# Minibinder substitutions against a Haliotis fatty acid-binding protein-like target

Target sequence: MEKFIGKWQTQPKLTENFDAFADKMGVEPARREIYKNMDAVYTFSMDGKTLVGGMETKGFKQDVRFELGVPVSYKSFDGANMTSCITMKDGRFFETNKMEREGTTREWTTERYIEGGFMVGVQTKDGVSMKIKLKKL

Starting minibinder: MSEKVITKEEAEKLLKKLKEEYKEEFKEIAKEKKIEINLSVYKNEGKIVAVVAVFKGKELEIKTIKVKTKEELREKIKEILEELKQ

Here is the predicted structure of the unmutated complex.
Amino acid sequence: MEKFIGKWQTQPKLTENFDAFADKMGVEPARREIYKNMDAVYTFSMDGKTLVGGMETKGFKQDVRFELGVPVSYKSFDGANMTSCITMKDGRFFETNKMEREGTTREWTTERYIEGGFMVGVQTKDGVSMKIKLKKL
Amino acid sequence: MSEKVITKEEAEKLLKKLKEEYKEEFKEIAKEKKIEINLSVYKNEGKIVAVVAVFKGKELEIKTIKVKTKEELREKIKEILEELKQ
């Protein structure tokens, strides 16, 4: 748990398999360059039993408070309705994610772990995985 | 306990109402400027939060509005939409 605490900067150049994952998710071609190159800082902290996940980019900042194993709902920066449930096993986070936008639903999972000063996230949908890396600030 | 701020349901109703109120402006801006505008409204810490995400080509501009009243929100949304028409 403690290894995840801190601020983490996106590293777009280290992302693997973005296009295949974007295809699986049905990401509009016009939005792909924006999502692929998002410049954001993610934060993770604890407030007792409550965990706090934050995201900040130019013009947008959101903190989401959650507990392990308890679904949490929130809005994405571009207006989608999100529901996530996050658990921890063997020092890794396991997330189930649901995104709802104007009658469309997308579901995927994310596994997060720490490796060499990076927080690595592996996002998977229908057997297709994208790997993202965030560098600790 | 009774809340002094809008509920999730009230925020969704407000979002629908704002989209209907500015329906023609959204349509005009989207078509003429070749942009996409995503608006969300929710409650946070006793305030109404609205996020306007503007996708313009390969650029994303996000404006976050944090106000106490629906009237203040309408004024801010109107200002943003007028700026986007420029």

All structures and outcomes here reflect a computational prediction of the interface, and none was measured in a laboratory.

## F55L

Binder F55, on strand 2, packed against the target's R31, I34, Y35 and D78. Its leucine mutant underperformed the starting design by a wide margin in silico. No reliable binding arrangement emerged, perhaps because leucine fitted poorly into the space left by the ring.

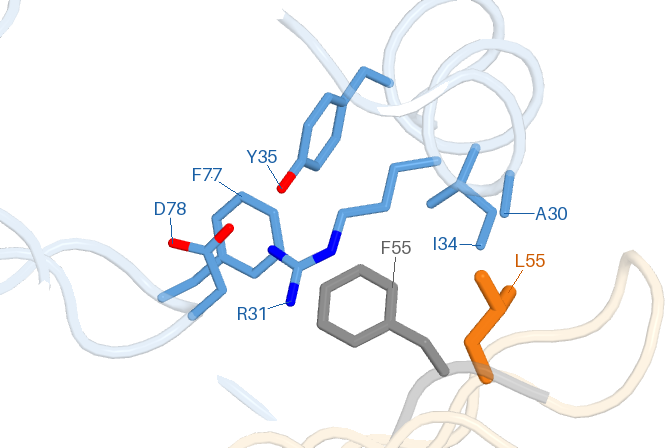
F55L (old side chain gray, new orange) overlaid on the earlier pose, beside target R31, I34, Y35 and D78 in blue. Dashes in these pictures mark polar contacts in a single prediction; the discussion ignores those that don't recur across predictions.

## Y42F/E59N/E75K

Binder Y42, on strand 1, lay against target K75; E59 grazed target I34, and E75, on helix 2, had no lasting contact. Together the substitutions underperformed the current lead, still the starting design, in silico. F42 and N59 kept the old contacts and K75 of the binder made none, leaving the decline unexplained.

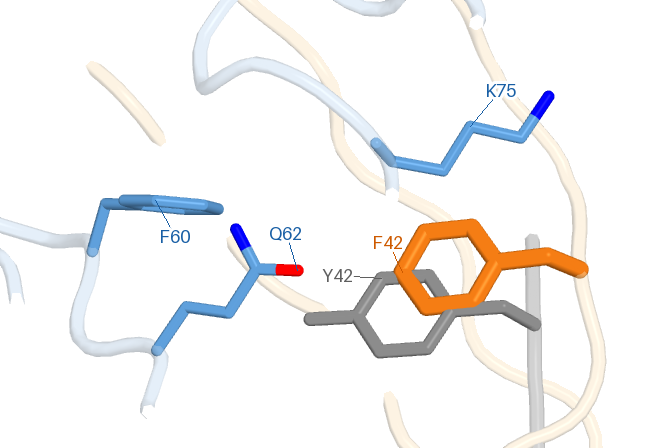
Y42F near target F60, Q62 and K75.

## I62H

On binder strand 3, I62 rested on target G59, F60 and F77. With histidine there, the mutant underperformed badly in silico. It could not be placed with confidence, suggesting that a polar ring suited this hydrophobic patch poorly.

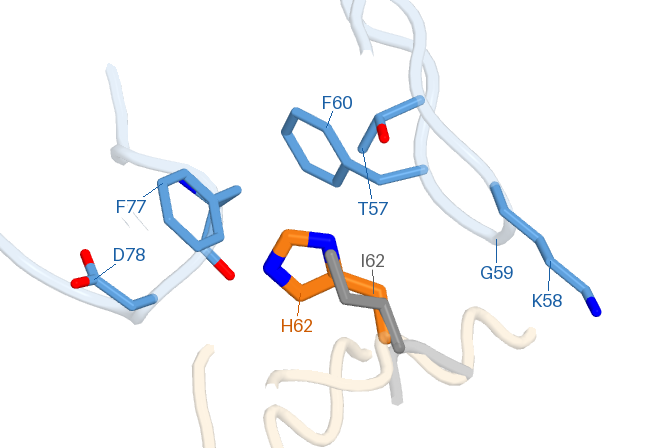
I62H overlaid on the earlier pose, by target G59, F60 and F77.

## A53V/K58R/I62V

Binder A53, on strand 2, touched target D78, loop residue K58 met target E33, and I62 lay on the target's phenylalanine patch. This combination heavily underperformed the current lead in silico. Its position on the target was uncertain; crowding at 53 or lost packing at 62 were possible causes.

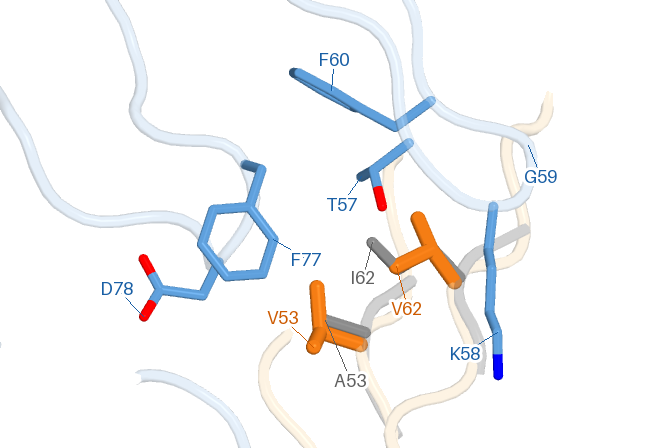
I62V and A53V near target F60, F77 and D78.

## A53G/K58M/E59S

Binder A53, K58 and E59 bordered target D78, E33 and I34 respectively, the last only lightly. In silico, the mutant greatly underperformed. No dependable complex formed. Glycine may have loosened the strand, and methionine removed a positive charge beside target E33, but neither was tested alone.

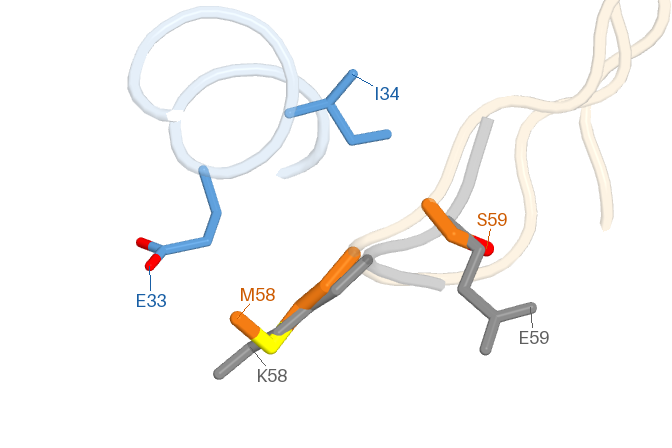
K58M and E59S overlaid on the earlier pose, by target E33 and I34.

## K58R

This substitution exchanged the binder lysine beside target E33 for arginine. The mutant performed on a par with the current lead in silico and was not kept. Arginine still lay against E33, plausibly helped by its similar length and charge. The earlier A53V/K58R/I62V loss therefore more likely involved the valines.

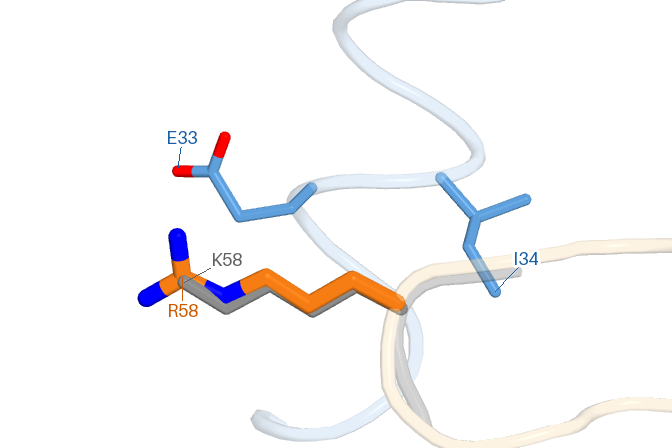
K58R beside target E33 and I34.

## Y42L/I48G/E59D

Binder Y42 contacted target K75, I48 on strand 2 had no persistent partner, and E59 brushed target I34. The mutant underperformed by a long way in silico, with no trustworthy placement. Glycine at 48 could have destabilized the binder's sheet, though the other substitutions could not be excluded.

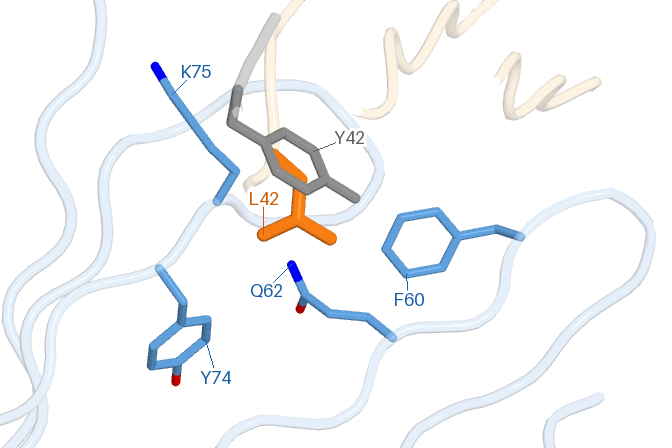
Y42L overlaid on the earlier pose, by target F60, Q62, Y74 and K75.

## E36K/L60F/I62L

Binder E36, on strand 1, formed a salt bridge with target R31 while sitting near the like-charged E28. On strand 3, L60 packed against target I34 and F77, and I62 against G59, F60 and F77. Severe underperformance followed in silico. The binding mode was unresolved; lysine may have repelled R31, or the reshaped hydrophobic pair may have fitted badly.

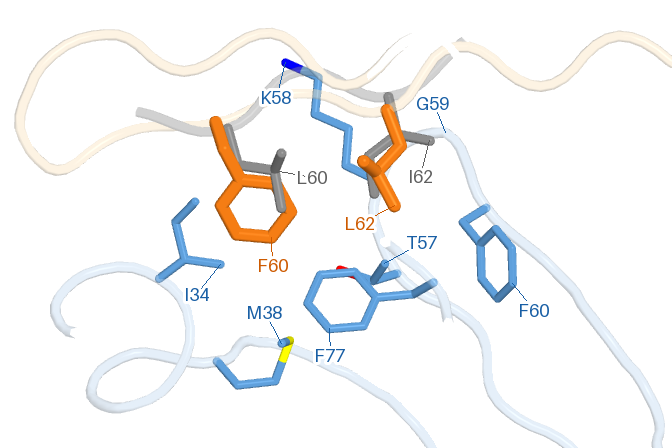
I62L and L60F among target I34, F60 and F77.

## K58W

Tryptophan replaced the binder's loop lysine next to target E33. This mutant markedly underperformed in silico and found no convincing fit. Since arginine had been tolerated, lost charge or added ring bulk seemed the likely cause.

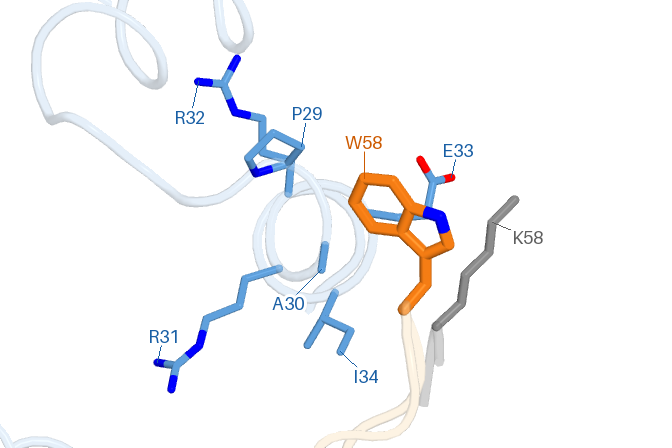
K58W overlaid on the earlier pose, by target A30, R31, E33 and I34.

## Y42I

Here isoleucine replaced the binder tyrosine that leaned on target K75. The mutant far outperformed the starting design in silico and became the current lead.

I42 retained K75 and also reached target F60 and Q62. Binder N44 gained a hydrogen bond to the target's K61 backbone, and binder L60 and I62 now met target K58. Binder E36 no longer sat close to target E28, while N38 lost its hydrogen bond to target R31 and I62 left target G59. These scattered changes suggested that a compact, strand-favoring side chain let the whole sheet settle differently.

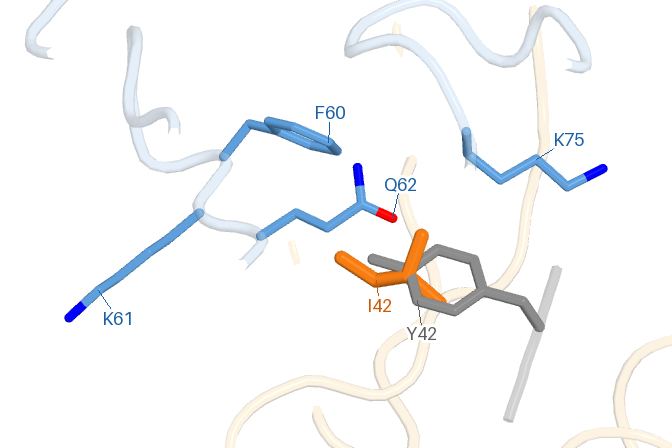
Y42I near target F60, K61, Q62 and K75.

## E12K/E36V/L60I

In the new lead, binder E12 on helix 1 skimmed target K75, E36 paired with target R31, and L60 touched target I34, K58 and F77. The mutant sharply underperformed that lead in silico. It lacked a credible pose, possibly from losing the salt bridge, though charge reversal at 12 or altered branching at 60 could have contributed.

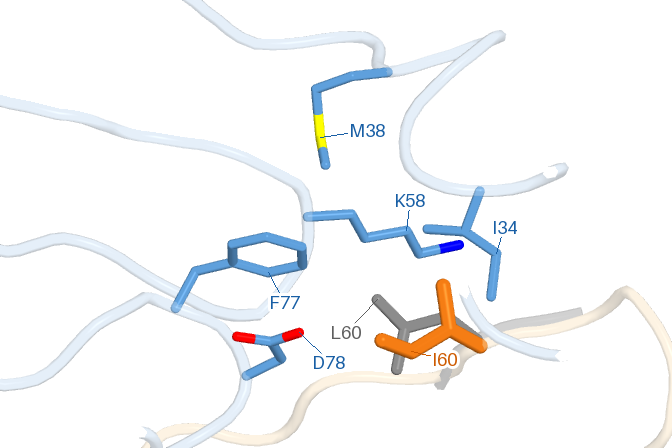
L60I near target I34, K58 and F77.

## E36A/I42N/I62E

Binder E36 bridged to target R31, I42 packed on target F60, Q62 and K75, and I62 on target K58, F60 and F77. In silico, this set underperformed drastically, and its docking was indeterminate. Removing the acid while putting polar groups against the phenylalanines probably disrupted several parts of the interface.

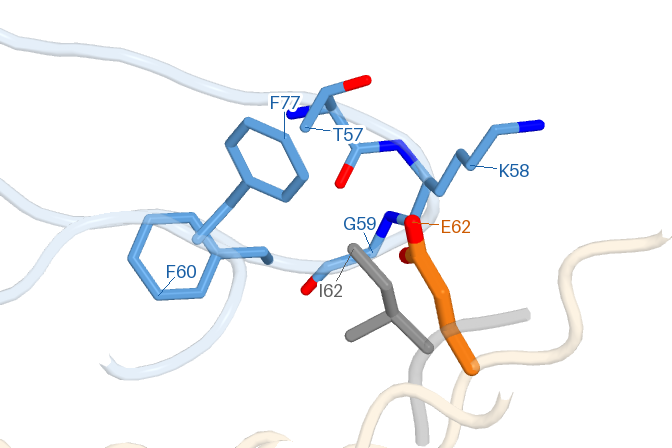
I62E overlaid on the earlier pose, by target K58, F60 and F77.

## F55N

Binder F55 now covered target R31, I34 and D78. Asparagine in its place greatly underperformed in silico. N55 hydrogen-bonded to the target's A30 backbone but lost the ring's packing. Binder N38 lost its bond to the target's D78 backbone, and L60 and I62 left target K58, although I62 regained G59. The new polar contact apparently could not replace hydrophobic coverage.

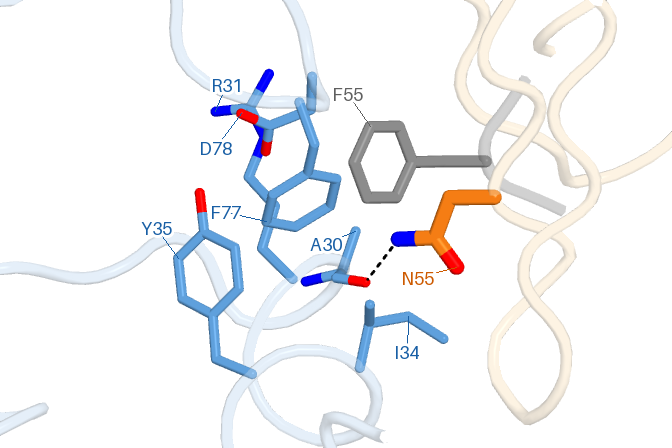
F55N near target A30, R31, I34 and D78.

## I42V/A53S/L60N

Binder I42 lay against target F60, Q62 and K75, A53 against D78, and L60 against I34, K58 and F77. The current lead stayed, as this mutant underperformed it by far in silico. No clear pose resulted. Asparagine beside target I34 and F77 was a plausible liability, as was valine's shorter reach.

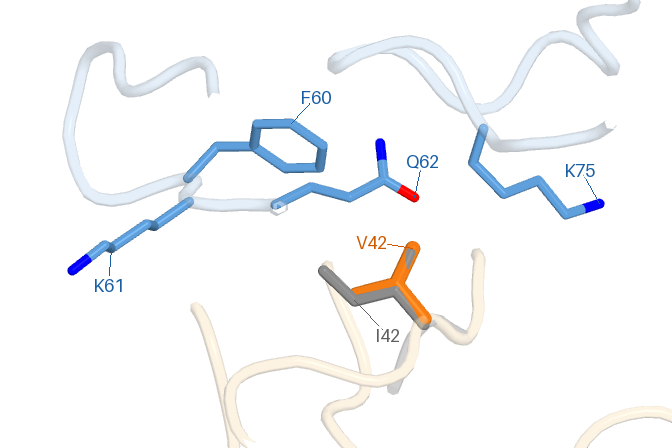
I42V overlaid on the earlier pose, by target F60, Q62 and K75.

## G57W

Binder G57 sat in a loop, just skirting target A30 and I34. Tryptophan there underperformed heavily in silico, without a settled placement. The faint original contacts explained little; the turn may have needed glycine's backbone flexibility.

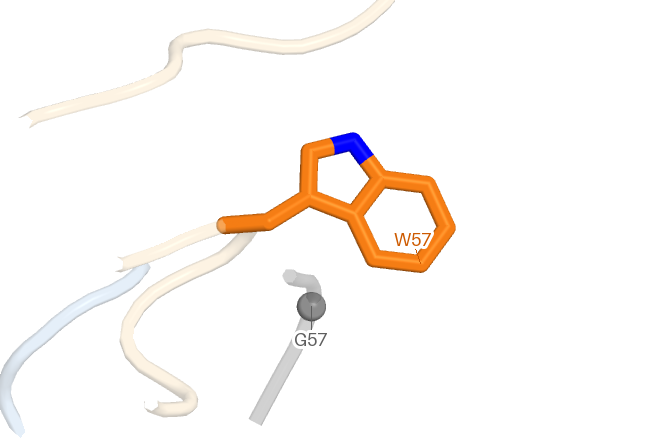
G57W overlaid on the earlier pose, with no target residue close enough to draw.

## E36R/V51A/F55Y

Binder E36 paired with target R31, V51 on strand 2 touched target F60, and F55 covered target R31, I34 and D78. The combination substantially underperformed in silico and yielded no firm arrangement. Repulsion between arginines, thinner packing on F60 or the added hydroxyl could each have mattered.

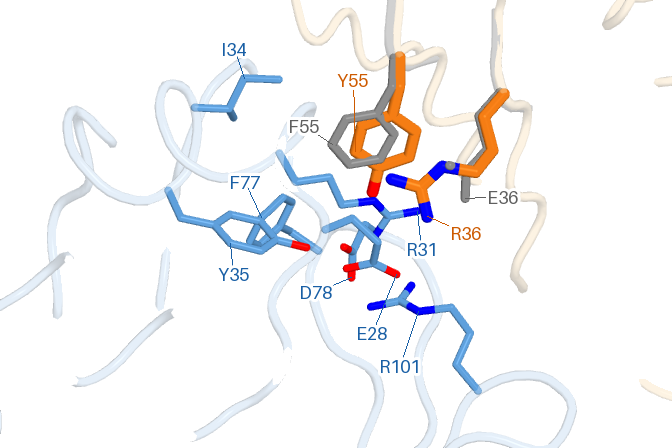
F55Y and E36R overlaid on the earlier pose, by target E28, R31, I34 and D78.

## N44Q/A53S/F55I

Binder N44, on strand 1, hydrogen-bonded to the target's K61 backbone, A53 touched target D78, and F55 met target R31, I34 and D78. This mutant outperformed the current lead in silico and replaced it.

Q44 bonded to the backbone of target G59 and K61 and packed against K61. S53 stayed on D78, while I55 kept R31 and I34. Binder S40 gained contact with target K75, and N38 traded its bond to the D78 backbone for packing. Glutamine's extra reach may have helped, but no substitution was isolated.

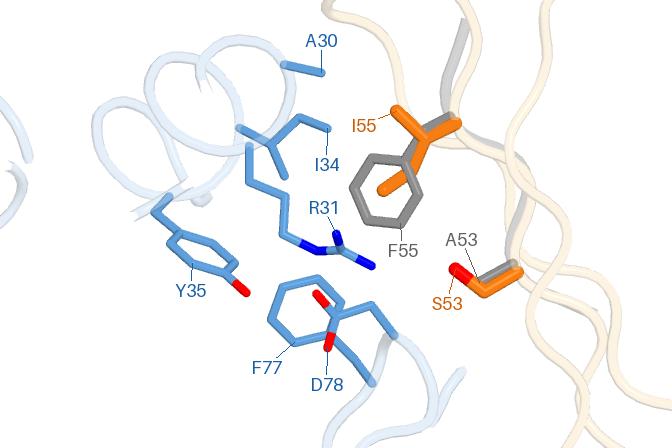
F55I and A53S near target R31, I34 and D78.

## The final design and what the target favors

The best design carried Y42I/N44Q/A53S/F55I and far outperformed the start in silico, with a confidently predicted interface.

Final sequence: MSEKVITKEEAEKLLKKLKEEYKEEFKEIAKEKKIEINLSVIKQEGKIVAVVSVIKGKELEIKTIKVKTKEELREKIKEILEELKQ

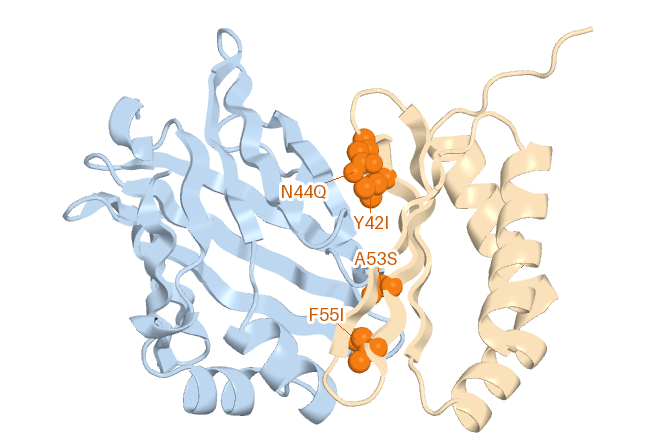
The final complex, with the target pale blue, the binder pale orange and substituted side chains as orange spheres.

The predictions favored a binder sheet laying hydrophobic side chains across target I34, F60 and F77, through I42, V51, I55, L60 and I62. Isoleucine at 42 was the clearest individual gain. Position 55 appeared sensitive to shape and context: phenylalanine and isoleucine both featured in leads, whereas leucine alone fared poorly in the starting design.

Around that core, they favored an acid at binder 36 facing target R31, glutamine at 44 reaching the target backbone, alanine or serine at 53 beside target D78, and lysine or arginine at 58 beside target E33. The preferences at 36, 44, 51, 53 and 60 remained tentative, since those positions changed only in combinations.

The predictions most directly disfavored asparagine at 55, histidine at 62 and tryptophan at 57 or 58. Avoiding polar side chains in the core and bulky rings in that loop was the safest reading.